The target is a phosphopantetheine-binding protein from an unclassified Selenomonas.

Target sequence: MTKVERLNILAEAMDVGIDVLLDDTVLSSLDEWDSLAALSLMAVLNGKMNKKITPLEIKELNTVADALKLME

Starting antibody Fv, with each chain numbered sequentially: VH: QVQLVQSGAEVKKPGSSVKVSCKASGYSLRSLYINWVRQAPGQGLEWMGRIYLADGSTDYNGKFKGRVTITADKSTSTAYMELSSLRSEDTAVYYCARTKSPHSIKFYWGQGTLVTVSS VL: DIVMTQTPLSLPVTPGEPASISCRSSKSLVTSNGFIFLYWYLQKPGQSPQLLIYQASFRYSGVPDRFSGSGSGTDFTLKISRVEAEDVGVYYCAQRLQTPITFGGGTKVEIK

Predicted structure:
Amino acid sequence: MTKVERLNILAEAMDVGIDVLLDDTVLSSLDEWDSLAALSLMAVLNGKMNKKITPLEIKELNTVADALKLME
Amino acid sequence: QVQLVQSGAEVKKPGSSVKVSCKASGYSLRSLYINWVRQAPGQGLEWMGRIYLADGSTDYNGKFKGRVTITADKSTSTAYMELSSLRSEDTAVYYCARTKSPHSIKFYWGQGTLVTVSS
Amino acid sequence: DIVMTQTPLSLPVTPGEPASISCRSSKSLVTSNGFIFLYWYLQKPGQSPQLLIYQASFRYSGVPDRFSGSGSGTDFTLKISRVEAEDVGVYYCAQRLQTPITFGGGTKVEIK
């Protein structure tokens, strides 16, 4: 999965343009990173990508780069 | 899903104005953009402008030459689009559509409001 | 303003056959970091537009895989590998790089 594909998964979960999702962007600095976005991302990771991501791991995400690492 | 409910259909005479409302309902509405898009019968889509509900800032399509005014009442989560100096070619369905940010992937559309301009 | 030119205006198709729709912008829709602000929508009769493709080539969740988008710069294509009856409607490309947001003129896809 390419970086752009991973960025689009995150952007869709947040309903936000990928142009604001820089590697160093702090997720909590974006109003679009809310409880619904976090749940949507976890559902994609666990459901469609067969990851085993816990709510704690989602809560511990700091930057966009951290979120992209969960999609590797 | 956040729901957008628009005011009802209107019939207007040339030279008058119309004001269409768009109420956003659901959970948190702090950071919404409300876009206005119209579609004349059998024609394509035309973006008119948008408003950011948090601070009232607007962007307009210059095609309308200042005939469009978009406002909001943050206390009721309602946006308004007023189109003045109506002409018969302004007959269209007027949609509001919300996004979280200027480049959000998806618009969430209201049901549309038919405005008919005739003598 | 960025002008979006869409062809054809009308596209009658036989069910099961491929369809291809072209969209051209008057200005590049690609940013310096490689993002492409070109979107495809389908408006079925009596409905509001629905998103099919974002960023020129990415299929929105739930959109069938017979839909694909391609292109970069100013030239973009939407393809339907095998048209089904439910695919009838008007297809629009749109740019969201800058305001005003602008749409192509539409391509009416119908079963012949």

Nothing here is measured in an assay: every structure and every effect on binding is a model's prediction.

## Trial 1: heavy H103R

Heavy H103, in CDR-H3, lies against target D19 and hydrogen-bonds to it. Is predicted binding impaired by H103R?

Not at all; it's enhanced, and the variant becomes the incumbent, the design to beat. Arginine keeps the contact and forms a salt bridge with D19, probably because it carries a dependable positive charge where histidine is mostly neutral. Heavy S104 also picks up target V16, and light F37 picks up target I18.

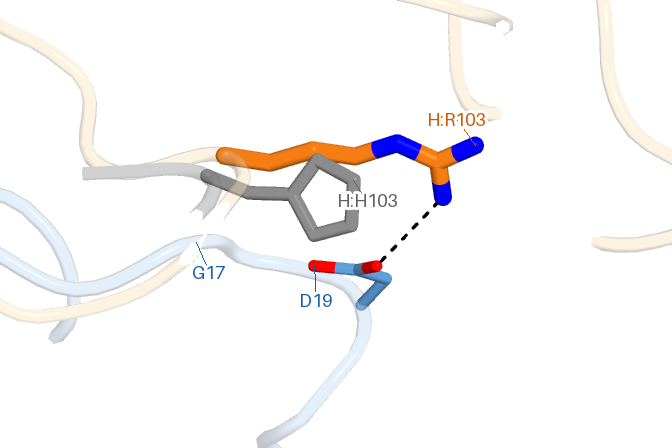
Heavy H103R near target G17 and D19, with the old side chain gray, the new one orange and target residues blue. Dashes in these pictures mark polar contacts in a single prediction; the discussion ignores those that don't recur across predictions.

## Trial 2: heavy I105R/light Y60G

Heavy I105 in CDR-H3 rests on target A11 and E12, and light Y60 in CDR-L2 also touches E12. Is predicted binding gained or reduced with I105R/Y60G?

Neither; it's about unchanged, so the incumbent stays. R105 forms a salt bridge with E12 and a hydrogen bond to the target's N8 backbone, while G60 makes no lasting contact. Light Y54 and S61 lose their hydrogen bonds to E12, and heavy K100 its salt bridge to target D34. Gains and losses may simply cancel.

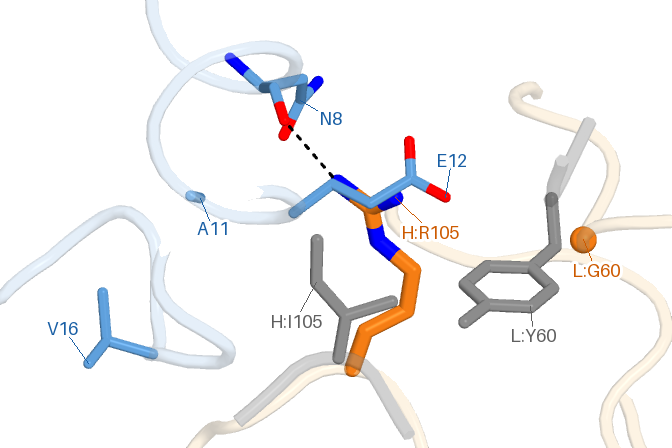
Heavy I105R/light Y60G with target N8, A11, E12 and V16.

## Trial 3: light Q55Y

Light Q55, in CDR-L2, sits against target I18. How does predicted affinity change with Q55Y?

It falls. Tyrosine still touches I18 and even hydrogen-bonds to its backbone, but heavy S104 loses target V16 and light S61 loses a hydrogen bond to target E12. The bulkier ring may nudge the rest of the interface out of place.

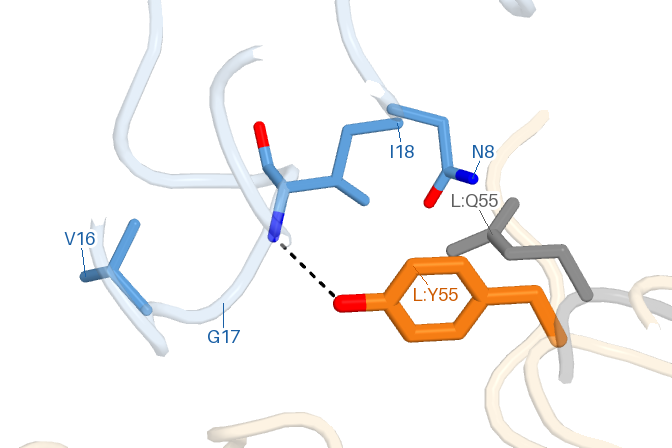
Light Q55Y with target N8, V16, G17 and I18.

## Trial 4: heavy R103T/I105R

Consider heavy R103T/I105R, which replaces both the arginine paired with target D19 and the isoleucine on target A11 and E12. Does it raise, lower or preserve predicted binding?

It lowers it sharply, and the model cannot place the antibody with confidence. Threonine is too short and lacks the charge to stand in for arginine at D19. Since I105R was tolerated in trial 2, R103T is the likelier cause, though neither is tested alone.

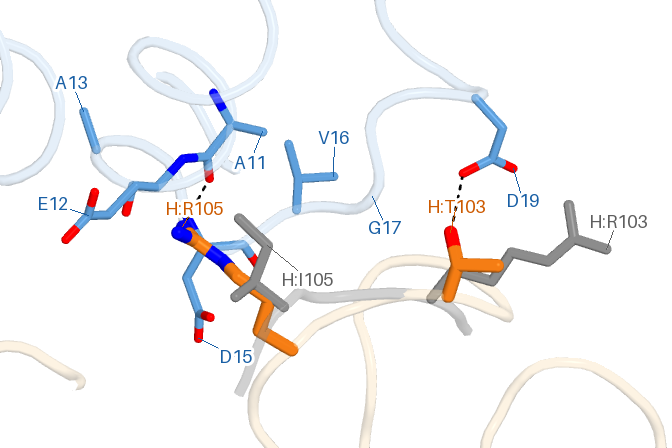
Heavy R103T/I105R with target A11, E12, D15 and D19.

## Trial 5: heavy I105T/light Y60R

Heavy I105 covers target A11 and E12, with light Y60 also on E12. Is I105T/Y60R a predicted improvement or regression over the incumbent?

A large regression, with no reliable binding arrangement. Threonine offers less hydrophobic surface than isoleucine, and arginine may fit poorly at 60 despite the nearby acid. Both positions changed harmlessly in trial 2, so these particular replacements seem to be the trouble, singly or together.

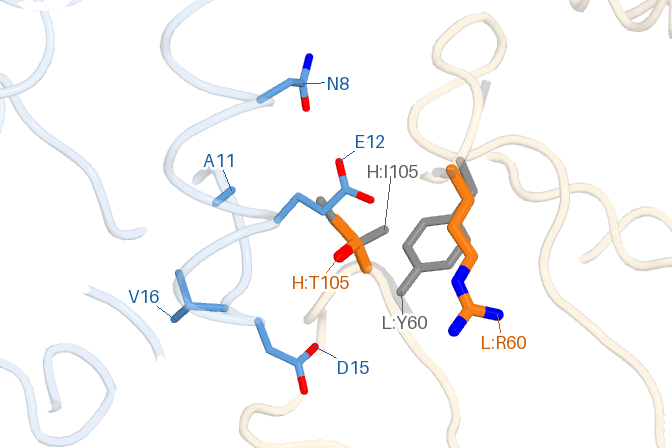
Heavy I105T/light Y60R with target N8, A11 and E12.

## Trial 6: light F35K

Light F35, in CDR-L1, lays its ring against target L7, I18 and D19. Is predicted binding impaired by F35K?

Yes, severely, and the modelled complex becomes uncertain. Lysine could in principle pair with D19, but a flexible, charged side chain is probably a poor cover for the hydrophobic L7 and I18.

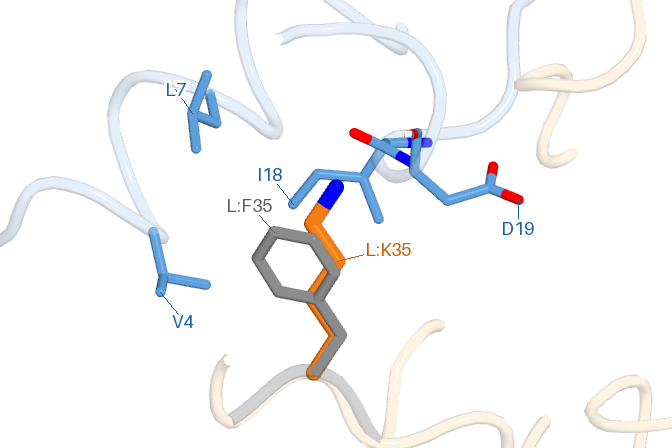
Light F35K, overlaid on the earlier design's pose, with target V4, L7, I18 and D19.

## Trial 7: light F35M

The same phenylalanine, on target L7, I18 and D19, now becomes methionine. Is predicted binding gained or reduced with light F35M?

Greatly reduced. Methionine reaches I18 and D19 but not L7, while heavy R103 stops nestling against D19 and light F37 loses I18. Hydrophobicity alone appears insufficient; a flat, rigid ring may help support the neighboring contacts.

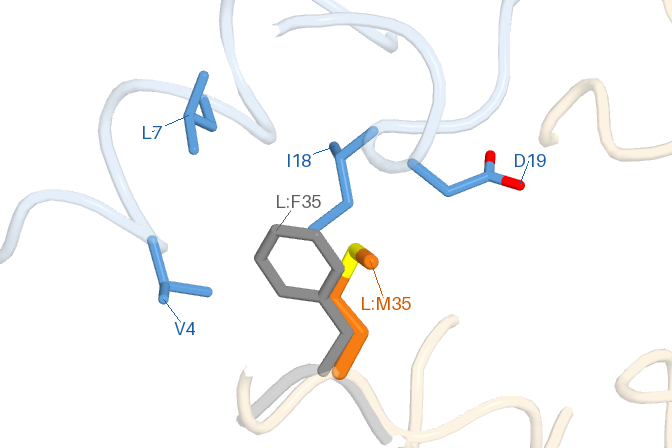
Light F35M with target V4, L7, I18 and D19.

## Trial 8: light S61K

Light S61, in CDR-L2, hydrogen-bonds to target E12 through both backbone and side chain. What happens to predicted affinity with S61K?

It holds steady, and the incumbent is kept. Lysine only grazes E12, which suggests that the serine's hydrogen bonds contribute little.

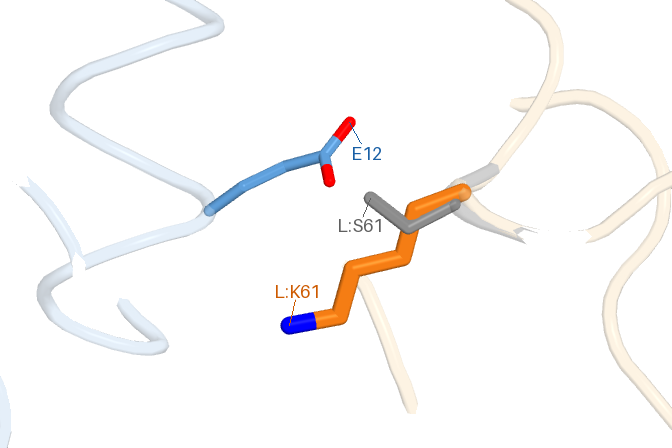
Light S61K with target E12.

## Trial 9: light S61R

Consider arginine in place of that same serine, the hydrogen-bond partner of target E12. Does light S61R raise, lower or preserve predicted binding?

It preserves it, without displacing the incumbent. R61 forms a salt bridge with E12 and hydrogen-bonds to its backbone, but heavy K100 loses its bridge to target D34. This may be an even trade, or position 61 may just matter little.

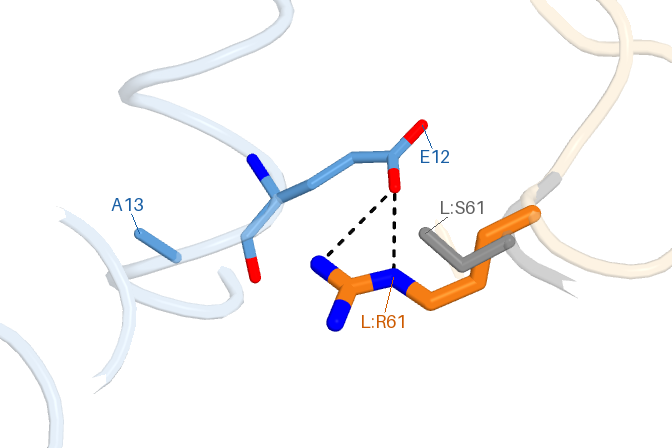
Light S61R with target E12 and A13.

## Trial 10: light F58Y

Light F58, in CDR-L2, leans on target V4, E5 and N8 along a helix. Is F58Y an improvement or a regression in predicted binding?

Neither; it performs on par, and F58 stays. Tyrosine keeps V4 and E5, loses N8 and gains no hydrogen bond. The ring common to both residues probably does the work.

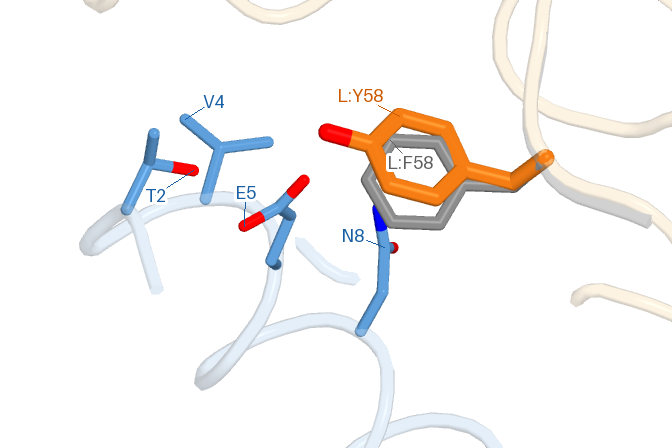
Light F58Y with target V4, E5 and N8.

## Trial 11: light F35Y

Back in CDR-L1, light F35 still touches target L7, I18 and D19. Is predicted binding impaired by F35Y?

No, it's enhanced, and this becomes the incumbent. Y35 lies against I18 and D19, and heavy S101 gains contact with target V16. Tyrosine gives up L7 just as methionine did, so the aromatic ring looks more important than that contact. The contacts don't clearly explain why the hydroxyl helps.

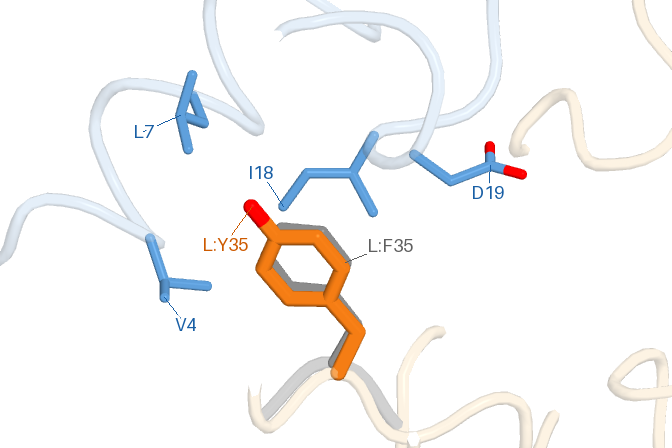
Light F35Y with target V4, L7, I18 and D19.

## Trial 12: heavy K100R/S101T

In the incumbent's CDR-H3, heavy K100 touches target D15 and E32, while heavy S101 touches target V16 and hydrogen-bonds to the G17 backbone. Is predicted binding gained or reduced with K100R/S101T?

Gained, and both substitutions are carried forward. Each residue keeps its predecessor's contacts. R100 adds a salt bridge to target D34 and a hydrogen bond to the M14 backbone, and T101 reaches target V20. Arginine's broad charged tip and threonine's extra methyl could both help, but their shares can't be separated.

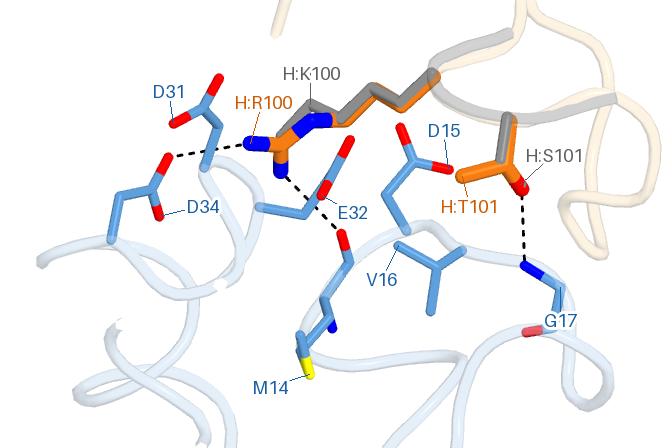
Heavy K100R/S101T with target M14, D15, V16, G17, E32 and D34.

## Trial 13: heavy T101V

Heavy T101 sits against target V16 and V20 and hydrogen-bonds to the G17 backbone. How does predicted affinity respond to T101V?

It holds steady, so threonine stays. The similarly shaped valine loses the G17 bond but keeps V16 and V20 and adds target E32, while heavy I105 gains a backbone hydrogen bond with V16. A small branched shape seems to matter more than the hydroxyl.

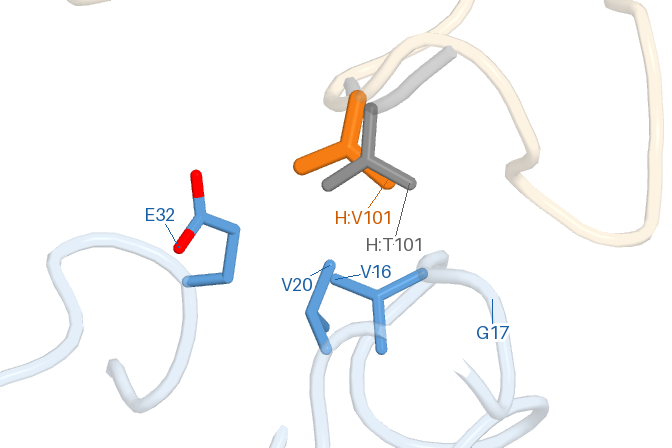
Heavy T101V with target V16, G17, V20 and E32.

## Trial 14: heavy S31Y/light F58S

Consider heavy S31Y/light F58S. Heavy S31, in CDR-H1, only brushes target D31, while light F58 rests on target V4 and E5. Does the pair raise, lower or preserve predicted binding?

It lowers it. Y31 settles against D31, and S58 hydrogen-bonds to target N8 but no longer covers V4 and E5. Losing that ring is a plausible cause, given that tyrosine was tolerated at 58, but S31Y could also contribute.

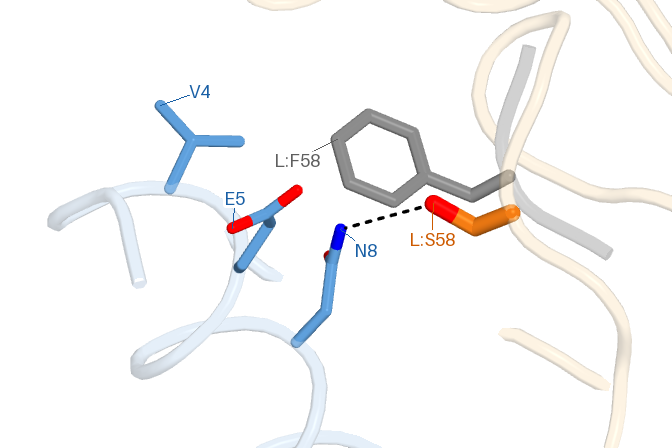
Light F58S with target V4, E5 and N8.

## Trial 15: light F37S

Light F37, in CDR-L1, presses against target I18. Is F37S a predicted improvement or regression?

A large regression. Serine makes no stable contact, and the antibody shifts on the target. Heavy T101 and R103 find new interactions with target E32, but heavy R98 loses its salt bridge to target D15, and heavy R100 comes away from D15 and E32. The ring at 37 probably helps fix the orientation of the whole interface.

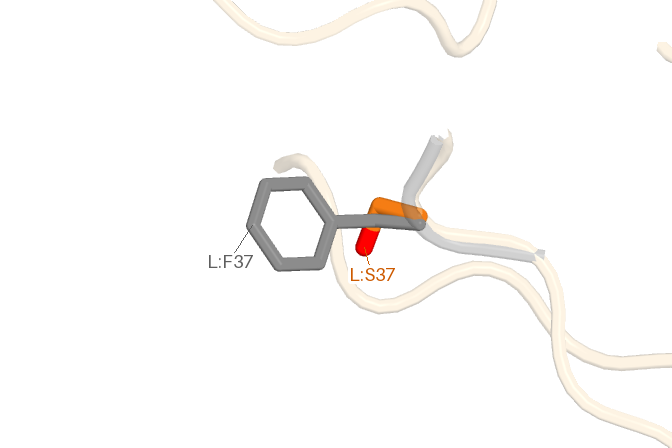
Light F37S, with the old binder overlaid on the new pose and no target residue near enough to draw.

## Trial 16: heavy Y27I

Heavy Y27, in CDR-H1, touches target L36. Is predicted binding impaired by Y27I?

No, it's preserved, though the incumbent stays. Isoleucine has no persistent contact with the target, so the touch on L36 looks dispensable.

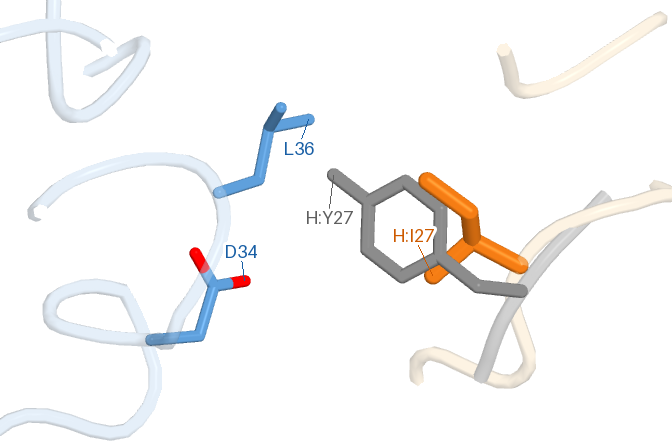
Heavy Y27I with target D34 and L36.

## Trial 17: light Y54D

Light Y54, a framework residue, lies against target N8 and E12 and hydrogen-bonds to E12. Is predicted binding gained or reduced with Y54D?

Drastically reduced, and the model settles on no trustworthy complex. Aspartate removes the ring and puts a negative charge near E12, so lost packing and repulsion probably both count.

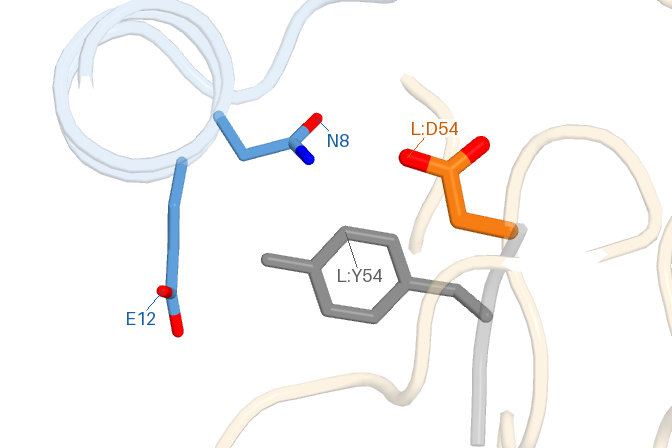
Light Y54D with target N8 and E12.

## What this target wants

The best design is the incumbent from trial 12, carrying heavy K100R/S101T/H103R and light F35Y. Its predicted binding is far better than the starting antibody's, though the modelled interface is only moderately confident.

Final sequence: VH: QVQLVQSGAEVKKPGSSVKVSCKASGYSLRSLYINWVRQAPGQGLEWMGRIYLADGSTDYNGKFKGRVTITADKSTSTAYMELSSLRSEDTAVYYCARTRTPRSIKFYWGQGTLVTVSS VL: DIVMTQTPLSLPVTPGEPASISCRSSKSLVTSNGYIFLYWYLQKPGQSPQLLIYQASFRYSGVPDRFSGSGSGTDFTLKISRVEAEDVGVYYCAQRLQTPITFGGGTKVEIK

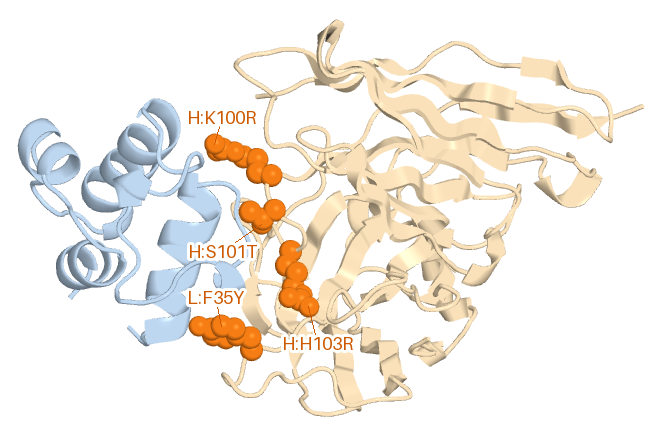
The final complex, with the target pale blue, the binder pale orange and side chains that differ from the start as orange spheres.

The predictions favor a positively charged CDR-H3 facing the target's acidic residues: heavy R98 at D15, R100 at D34 and R103 at D19. Among them, a small branched residue at heavy 101, threonine or valine, fits against target V16 and V20.

On the light chain they favor aromatic rings: tyrosine at 35 and phenylalanine at 37 on target I18, tyrosine at 54 on N8 and E12, and phenylalanine or tyrosine at 58 on V4 and E5. Heavy 27 and light 61 look more forgiving.

The changes to avoid, by these predictions, are swapping those rings for small, flexible or charged side chains, putting an acid beside target E12, and enlarging light Q55 to tyrosine. Positive charge is no general remedy either: variants with new salt bridges to E12 show no net predicted gain, and lysine at light 35 is heavily penalized.